Scientist: The target is an Aspergillus stress-response A/B barrel domain-containing protein: MPVYHIALFKLKSDADPKSVRQWQDLAHAMVGKVPGLLELQAGPPVELTAPMAKGYDMGVVVLVDYVETLATFFTHPSHDEVHELYMQVCEQGSTIGYDIEF

The starting binder is a nanobody, numbered sequentially along its chain: QVQLVESGGGLVQPGGSLRLSCVASGFTSSNFILNWFRQAPGKEREFVAGVISGDGRTYYADSVKGRFTVSRDDAKNTVYLQMNSLKPEDTGVYYCKRFDFDLYVGLWGQGTQVTVSS

This is the structural model for those sequences.
């Protein structure tokens, strides 16, 4: 059964915009490197509904073919580079994850 | 000071068995994924097997299904990889990788060599 992995992040107030773009770009680049990773989208809240984002600044939606692929996604070497940028630009301790199997 | 240490590697004949250990120290969370990877000379690290701590689900690469088993001893903060019916193509450095969901941190161990002689 496929899984959507949904994560919401708050950016640090002094986050470097170049590092945020690098974070998004490297995250997108994982598609094709992790077997069973079907799609990844990352972006800020849409302006129309941004008040509903409750102060979250970035959303990531990942589609994988099975829940086990998600475990591989988090531990894949390509994720290390993405995670390093996350540590630089995101507030720690506020990240929300919510996964849907369908 | 978080740390992962693999052990249990060695030289074994084809058809033999080894049990690898991945000992976690400095972690206080029980909410994690732990995967085993292996790397043969000149190749990239490849996924072997893993466990999701929450539901205890284990999962395996096709090349090792039925031969390898992941198990846990939570009192020792240890995850094991039981490797049976070993083949020369199983040769490589075996690494454990932990992703901790409470800390949102990933960590690699240093690796342990497994050699299956032919």
């Amino acid at each position: 059964m496929p899984v959507y992995h949904i994560a919401l992040f708050k950016l640090k107030s002094d986050a470097d915009p170049k590092s945020v773009r690098q974070w998004q770009d490297l995250a997108h680049a994982m598609v094709g490197k992790v077997p069973g990773l079907l799609e990844l989208q990352a972006g800020p809240p849409v302006e129309l509904t941004a008040p509903m984002a409750k102060g979250y600044d970035m959303g990531v939606v990942v589609l994988v073919d099975y829940v086990e692929t998600l475990a591989t996604f988090f531990t894949h070497p390509s994720h290390d580079e993405v995670h390093e940028l996350y540590m630089q630009v995101c507030e720690q301790g506020s990240t929300i994850g919510y996964d849907i199997e369908f | 000071q978080v740390q992962l240490v693999e052990s249990g590697g060695g030289l074994v004949q084809p058809g033999g068995s080894l049990r690898l250990s991945c000992v976690a120290s400095g972690f206080t969370s029980s909410n994690f994924i732990l995967n085993w990877f292996r790397q043969a000379p000149g190749k990239e690290r490849e996924f072997v097997a893993g466990v999701i701590s929450g539901d205890g689900r284990t999962y395996y690469a096709d090349s090792v299904k039925g031969r390898f088993t992941v198990s846990r001893d939570d009192a020792k903060n240890t995850v094991y990889l039981q490797m049976n019916s070993l083949k020369p193509e199983d040769t490589g450095v075996y690494y454990c990788k932990r992703f901790d969901f409470d800390l949102y941190v990933g960590l690699w161990g240093q690796g342990t060599q497994v050699t299956v002689s032919s």

What does the site look like?

Colleague: It spans a mostly helical stretch of the target from Val67 to Tyr86, alongside strand residues including His5, Ala7, Phe9, Thr95 and Gly97. The starting nanobody has no reliable placement on the target. All structures and outcomes here are computed predictions about the interface, not measurements.

Scientist: Is predicted binding gained or reduced with I52F+Y104W?

Colleague: Gained, so this candidate becomes the incumbent. Phe52 in CDR2 lies against the target's Val67, Glu68, Leu70 and Ala71. Trp104 in CDR3 reaches those five strand residues, plus the target's Phe74 and Tyr86. The larger rings plausibly anchor the nanobody on two patches, though neither earns the credit alone.

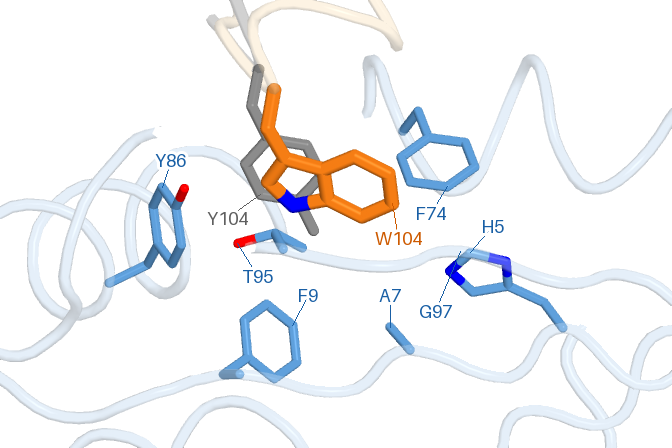
Y104W is shown with the old side chain gray, the new one orange, and target residues, including Phe9, Phe74 and Tyr86, blue. In every panel, a dashed line is a polar contact in that particular model; the text goes by what most predictions agree on, which may be fewer bonds.

Scientist: Judge the F52I+G106I variant: does modelled binding drop?

Colleague: No, it holds about steady, and the incumbent stays. Ile52 keeps only the target's Ala71, while Ile106 in CDR3 leans on target His83, which glycine only grazed. Elsewhere, binder Lys97 gains a hydrogen bond and Trp108 loses one. Gains and losses may cancel.

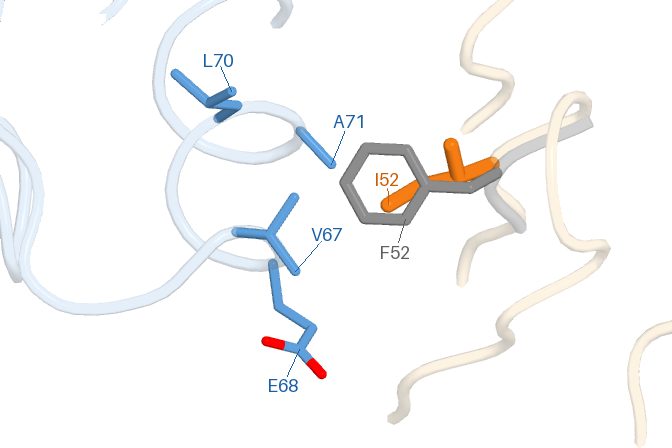
F52I is shown beside target Val67, Glu68, Leu70 and Ala71.

Scientist: What would you expect I33V+F52Y to do to binding, if anything?

Colleague: Probably weaken it, so we keep the incumbent. Ile33 in CDR1 touches the target's Ala71 and Phe74. Valine shortens that side chain, while tyrosine adds a hydroxyl to the binder's ring at 52, near a largely nonpolar patch. The candidate cannot be placed reliably, so its contacts are unknown.

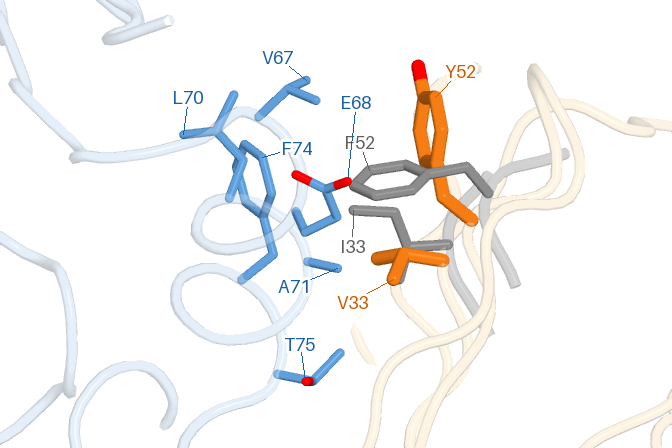
I33V+F52Y is shown with target Val67, Leu70, Ala71 and Phe74.

Scientist: Is binding gained or reduced with I33V alone?

Colleague: Neither; it's predicted to be about unchanged, and Ile33 stays. The smaller valine still reaches the target's Ala71 and Phe74. That points to F52Y as the trouble in the previous pair, perhaps because burying a hydroxyl without a partner is costly.

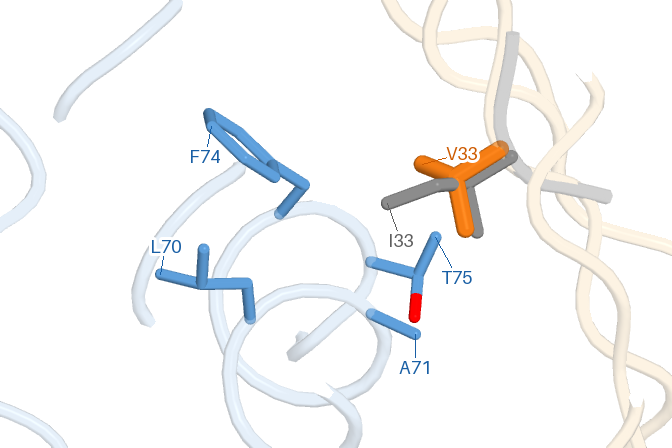
I33V is shown near target Ala71 and Phe74.

Scientist: Judge N35S+V105D: does predicted binding drop?

Colleague: No, it climbs, and both changes carry forward. Ser35 in CDR1 keeps asparagine's hydrogen bond to target Thr75 but gives up one to the backbone of target Ala71. Asp105 in CDR3 hydrogen-bonds to target His83, which valine scarcely reached. The binder's framework also joins in, with Phe37 and Arg45 meeting target Pro77. The new polar partner, a closer fit around serine, or both could be responsible.

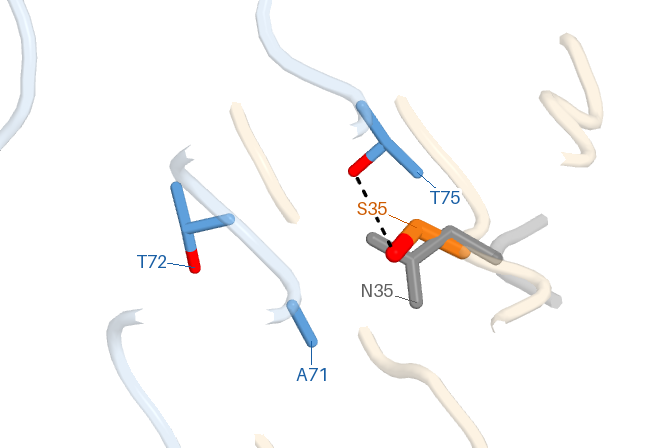
N35S is shown beside target Ala71, Thr72 and Thr75.

Scientist: What would you expect from I33H+D105Y?

Colleague: Probably much weaker binding, so neither is kept. No dependable pose emerges. Histidine brings polarity where isoleucine met the target's nonpolar Ala71 and Phe74, and bulky tyrosine replaces the aspartate bonded to target His83. Either might spoil the fit.

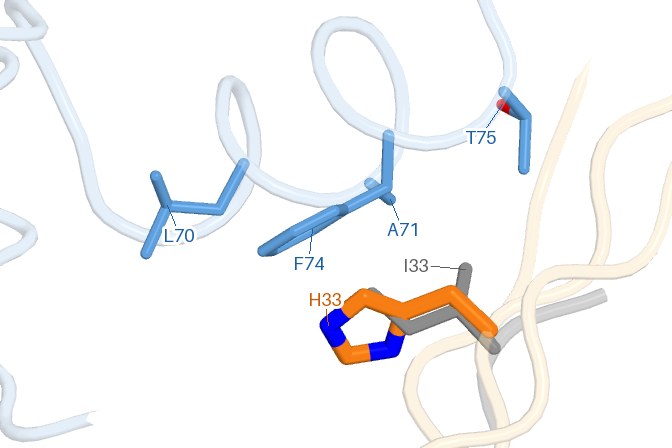
I33H is shown near target Leu70, Ala71 and Phe74.

Scientist: Is computed binding gained or reduced with Y59H?

Colleague: Gained, giving a new incumbent. Tyr59 in CDR2 touched the target's Glu68 and Ala71. Histidine keeps only Glu68, while binder Phe52 picks up contact with target Leu70. The smaller ring may let the loop settle better.

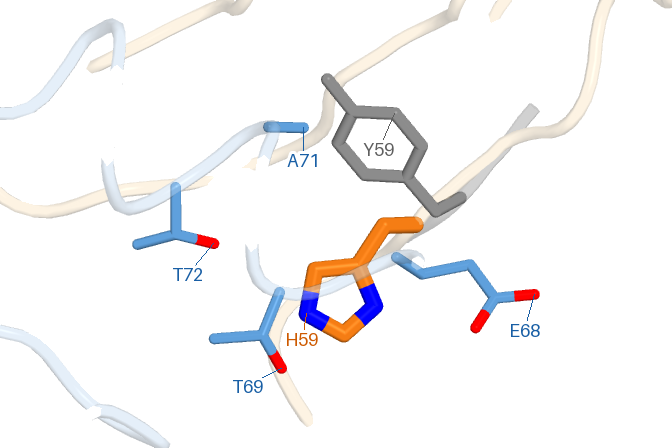
Y59H is shown beside target Glu68 and Ala71.

Scientist: Judge D55S+W104G: does binding drop?

Colleague: Yes, it is predicted to drop, and the pair is set aside. Binder position 55, in CDR2, has no lasting target contact either way. Gly104 preserves the backbone hydrogen bond to target His83 but loses tryptophan's packing against the target's His5, Phe74, Tyr86, Thr95 and Gly97. Uncovering that surface is the likelier cause.

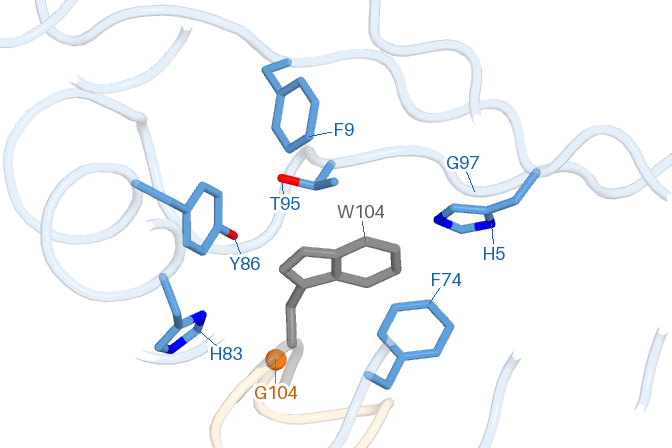
W104G is shown with target His5, Phe74, His83 and Tyr86.

Scientist: What should H59Y+W104F do to binding strength?

Colleague: Probably weaken it greatly, so the incumbent stands. Phe104 touches the target's helical Phe74, His83 and Tyr86 but misses the strands that tryptophan reached. Tyr59 regains target Ala71, while binder Phe52 loses target Leu70. Undoing Y59H and shrinking the ring at 104 may both contribute.

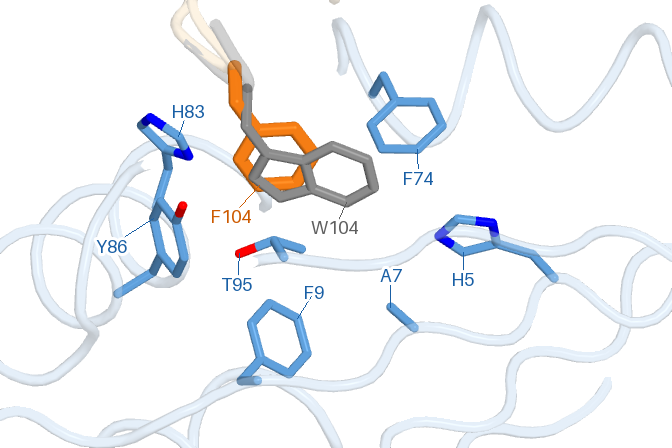
W104F is shown with target Phe74, His83, Tyr86 and Thr95.

Scientist: Is predicted binding gained or reduced with R57Y+F99H?

Colleague: Sharply reduced, and neither change survives. Arg57 in CDR2 formed a salt bridge with target Glu68, and Phe99 in CDR3 rested against target Phe74 and His79. The pair removes a positive charge and makes a nonpolar ring polar, but without a trustworthy pose I cannot divide the blame.

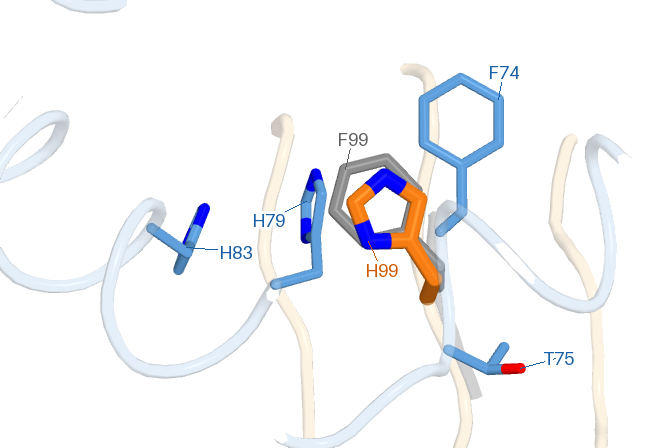
F99H is shown near target Phe74, His79 and His83.

Scientist: Judge D55S+F101L: does modelled binding drop?

Colleague: No, it climbs, and this candidate takes over. Ser55, like the aspartate, makes no consistent target contact. Leu101 in CDR3 only brushes target Phe74, where phenylalanine packed against it. Meanwhile binder Trp104 gains the target's Phe9 and loses His5 and Phe74. The tryptophan may be reseating, but the contacts don't clearly explain the improvement.

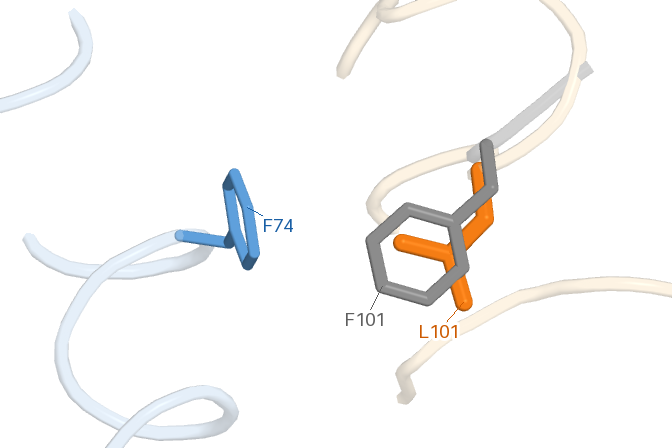
F101L is shown beside target Phe74.

Scientist: What would you expect I33L+T58P to do?

Colleague: Probably weaken binding, so both are dropped. Leu33 keeps the target's Ala71 and Phe74 but loses Thr75, and binder Lys97 loses its hydrogen bond to that threonine's backbone. Pro58 in CDR2 gives up a faint contact with target Glu68. Leucine's different branching or proline's rigid backbone could be at fault.

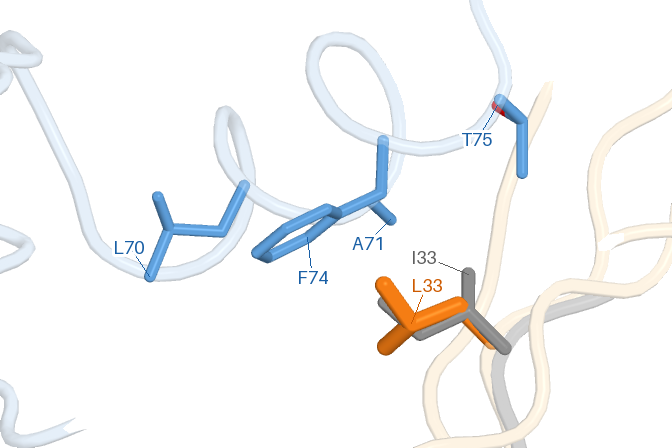
I33L is shown with target Ala71, Phe74 and Thr75.

Scientist: Is computed binding gained or reduced with F52L+H59T?

Colleague: Greatly reduced, leaving the incumbent in place. Leu52 holds the target's Ala71 but loses Glu68 and Leu70, while Thr59 still touches Glu68. Binder Lys97 again loses its bond to target Thr75, although binder Arg57 gains a salt bridge to target Glu101. Lost ring packing may matter, but the Ile52 candidate held steady with a different accompanying change, so I cannot blame position 52 alone.

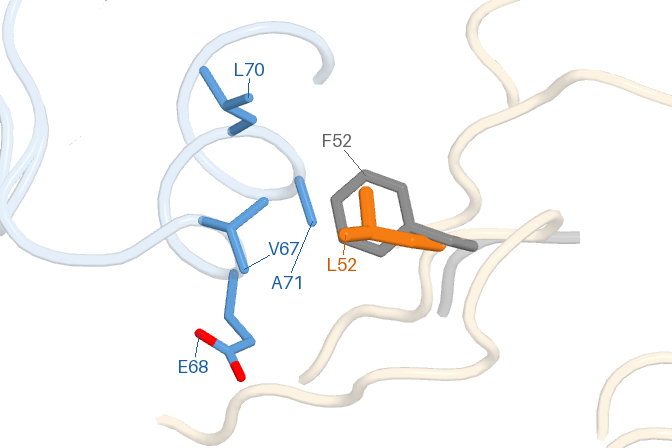
F52L is shown beside target Glu68, Leu70 and Ala71.

Scientist: Judge S35R+G106Y: does predicted binding drop?

Colleague: Yes, steeply, so neither is adopted. Arg35 hydrogen-bonds to the target's Thr72 as well as Thr75, and Tyr106 covers target Asp80 and His83. However, binder Phe37 loses target Thr75 and His76, and binder Arg45 loses target Pro77. The added bulk may make local contacts while propping the framework away.

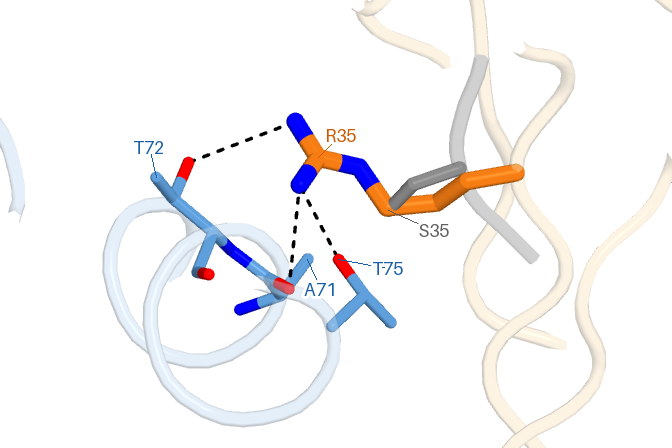
S35R is shown with target Ala71, Thr72 and Thr75.

Scientist: What would you expect of R57Y by itself?

Colleague: Probably far weaker binding, so Arg57 stays. Tyrosine touches and hydrogen-bonds to target Glu68, but the salt bridge is gone, as is the bond from binder Lys97 to target Thr75. A neutral partner seems a poor substitute for a positive charge, which could also account for the R57Y+F99H result.

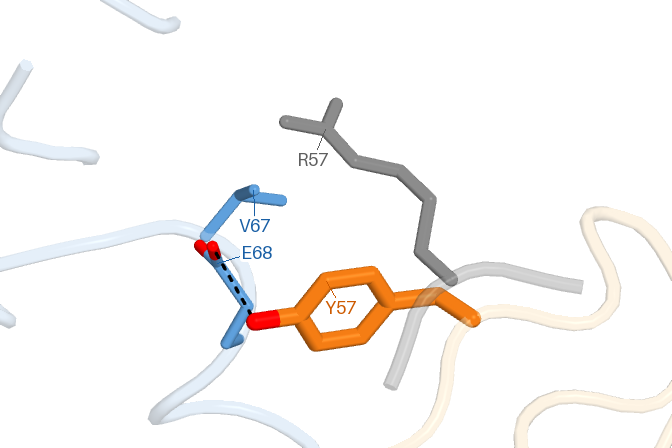
R57Y is shown beside target Val67 and Glu68.

Scientist: Is modelled binding gained or reduced with F99I+D105L?

Colleague: Heavily reduced, and the incumbent remains. Isoleucine removes the ring lying against target Phe74 and His79, and leucine's side chain cannot hydrogen-bond to target His83. Either loss could matter, but there is no reliable pose to inspect.

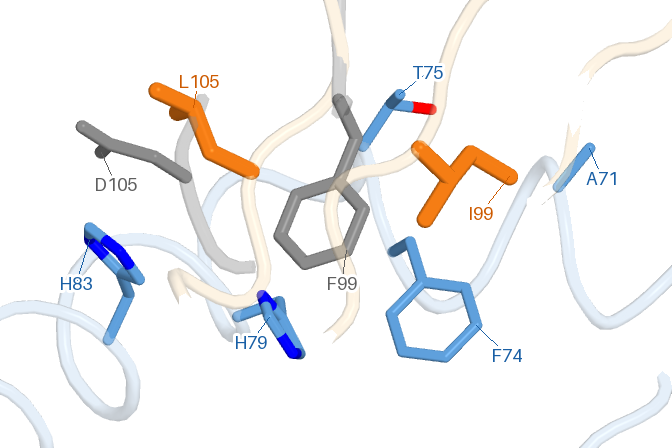
F99I+D105L is shown near target Phe74, His79 and His83.

Scientist: Which design comes out best overall?

Colleague: The one carrying N35S+I52F+D55S+Y59H+F101L+Y104W+V105D. It has a confidently modelled interface and is predicted to bind far better than the start: QVQLVESGGGLVQPGGSLRLSCVASGFTSSNFILSWFRQAPGKEREFVAGVFSGSGRTHYADSVKGRFTVSRDDAKNTVYLQMNSLKPEDTGVYYCKRFDLDLWDGLWGQGTQVTVSS

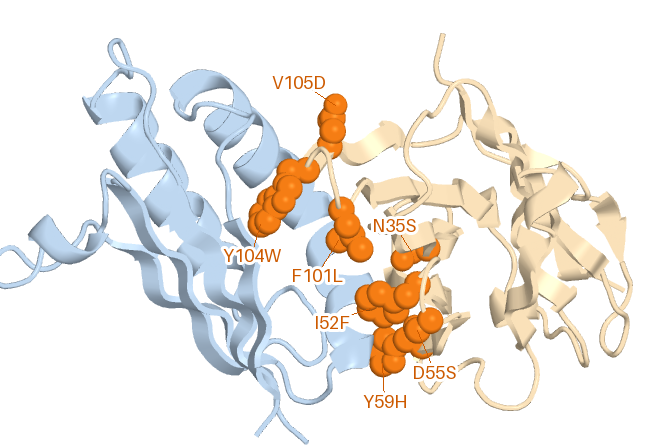
The whole final complex is shown with the target pale blue, the binder pale orange, and side chains that differ from the start as orange spheres.

Scientist: So what does this target want from a binder?

Colleague: The predictions favor tryptophan at binder position 104, large enough to span from the target's Tyr86 to its strands. Along the target's helical stretch they favor nonpolar packing from isoleucine or valine at 33 and phenylalanine at 52 and 99, though those two rings are only ever changed alongside something else.

Among polar groups, they favor a positive Arg57 and the compact His59 ring facing target Glu68, each supported by a single change. The favored design also pairs a small Ser35 with target Thr75, Asp105 with target His83, and Lys97 with target Thr75 and Asp80. Its framework Phe37, Arg45 and Trp108 gather around target Pro77.

The predictions argue against removing the charge at binder position 57. Less certainly, because the changes come in pairs, they disfavor shrinking 104, adding a hydroxyl at 52, replacing Asp105 with a larger uncharged residue, or crowding 35 and 106 together.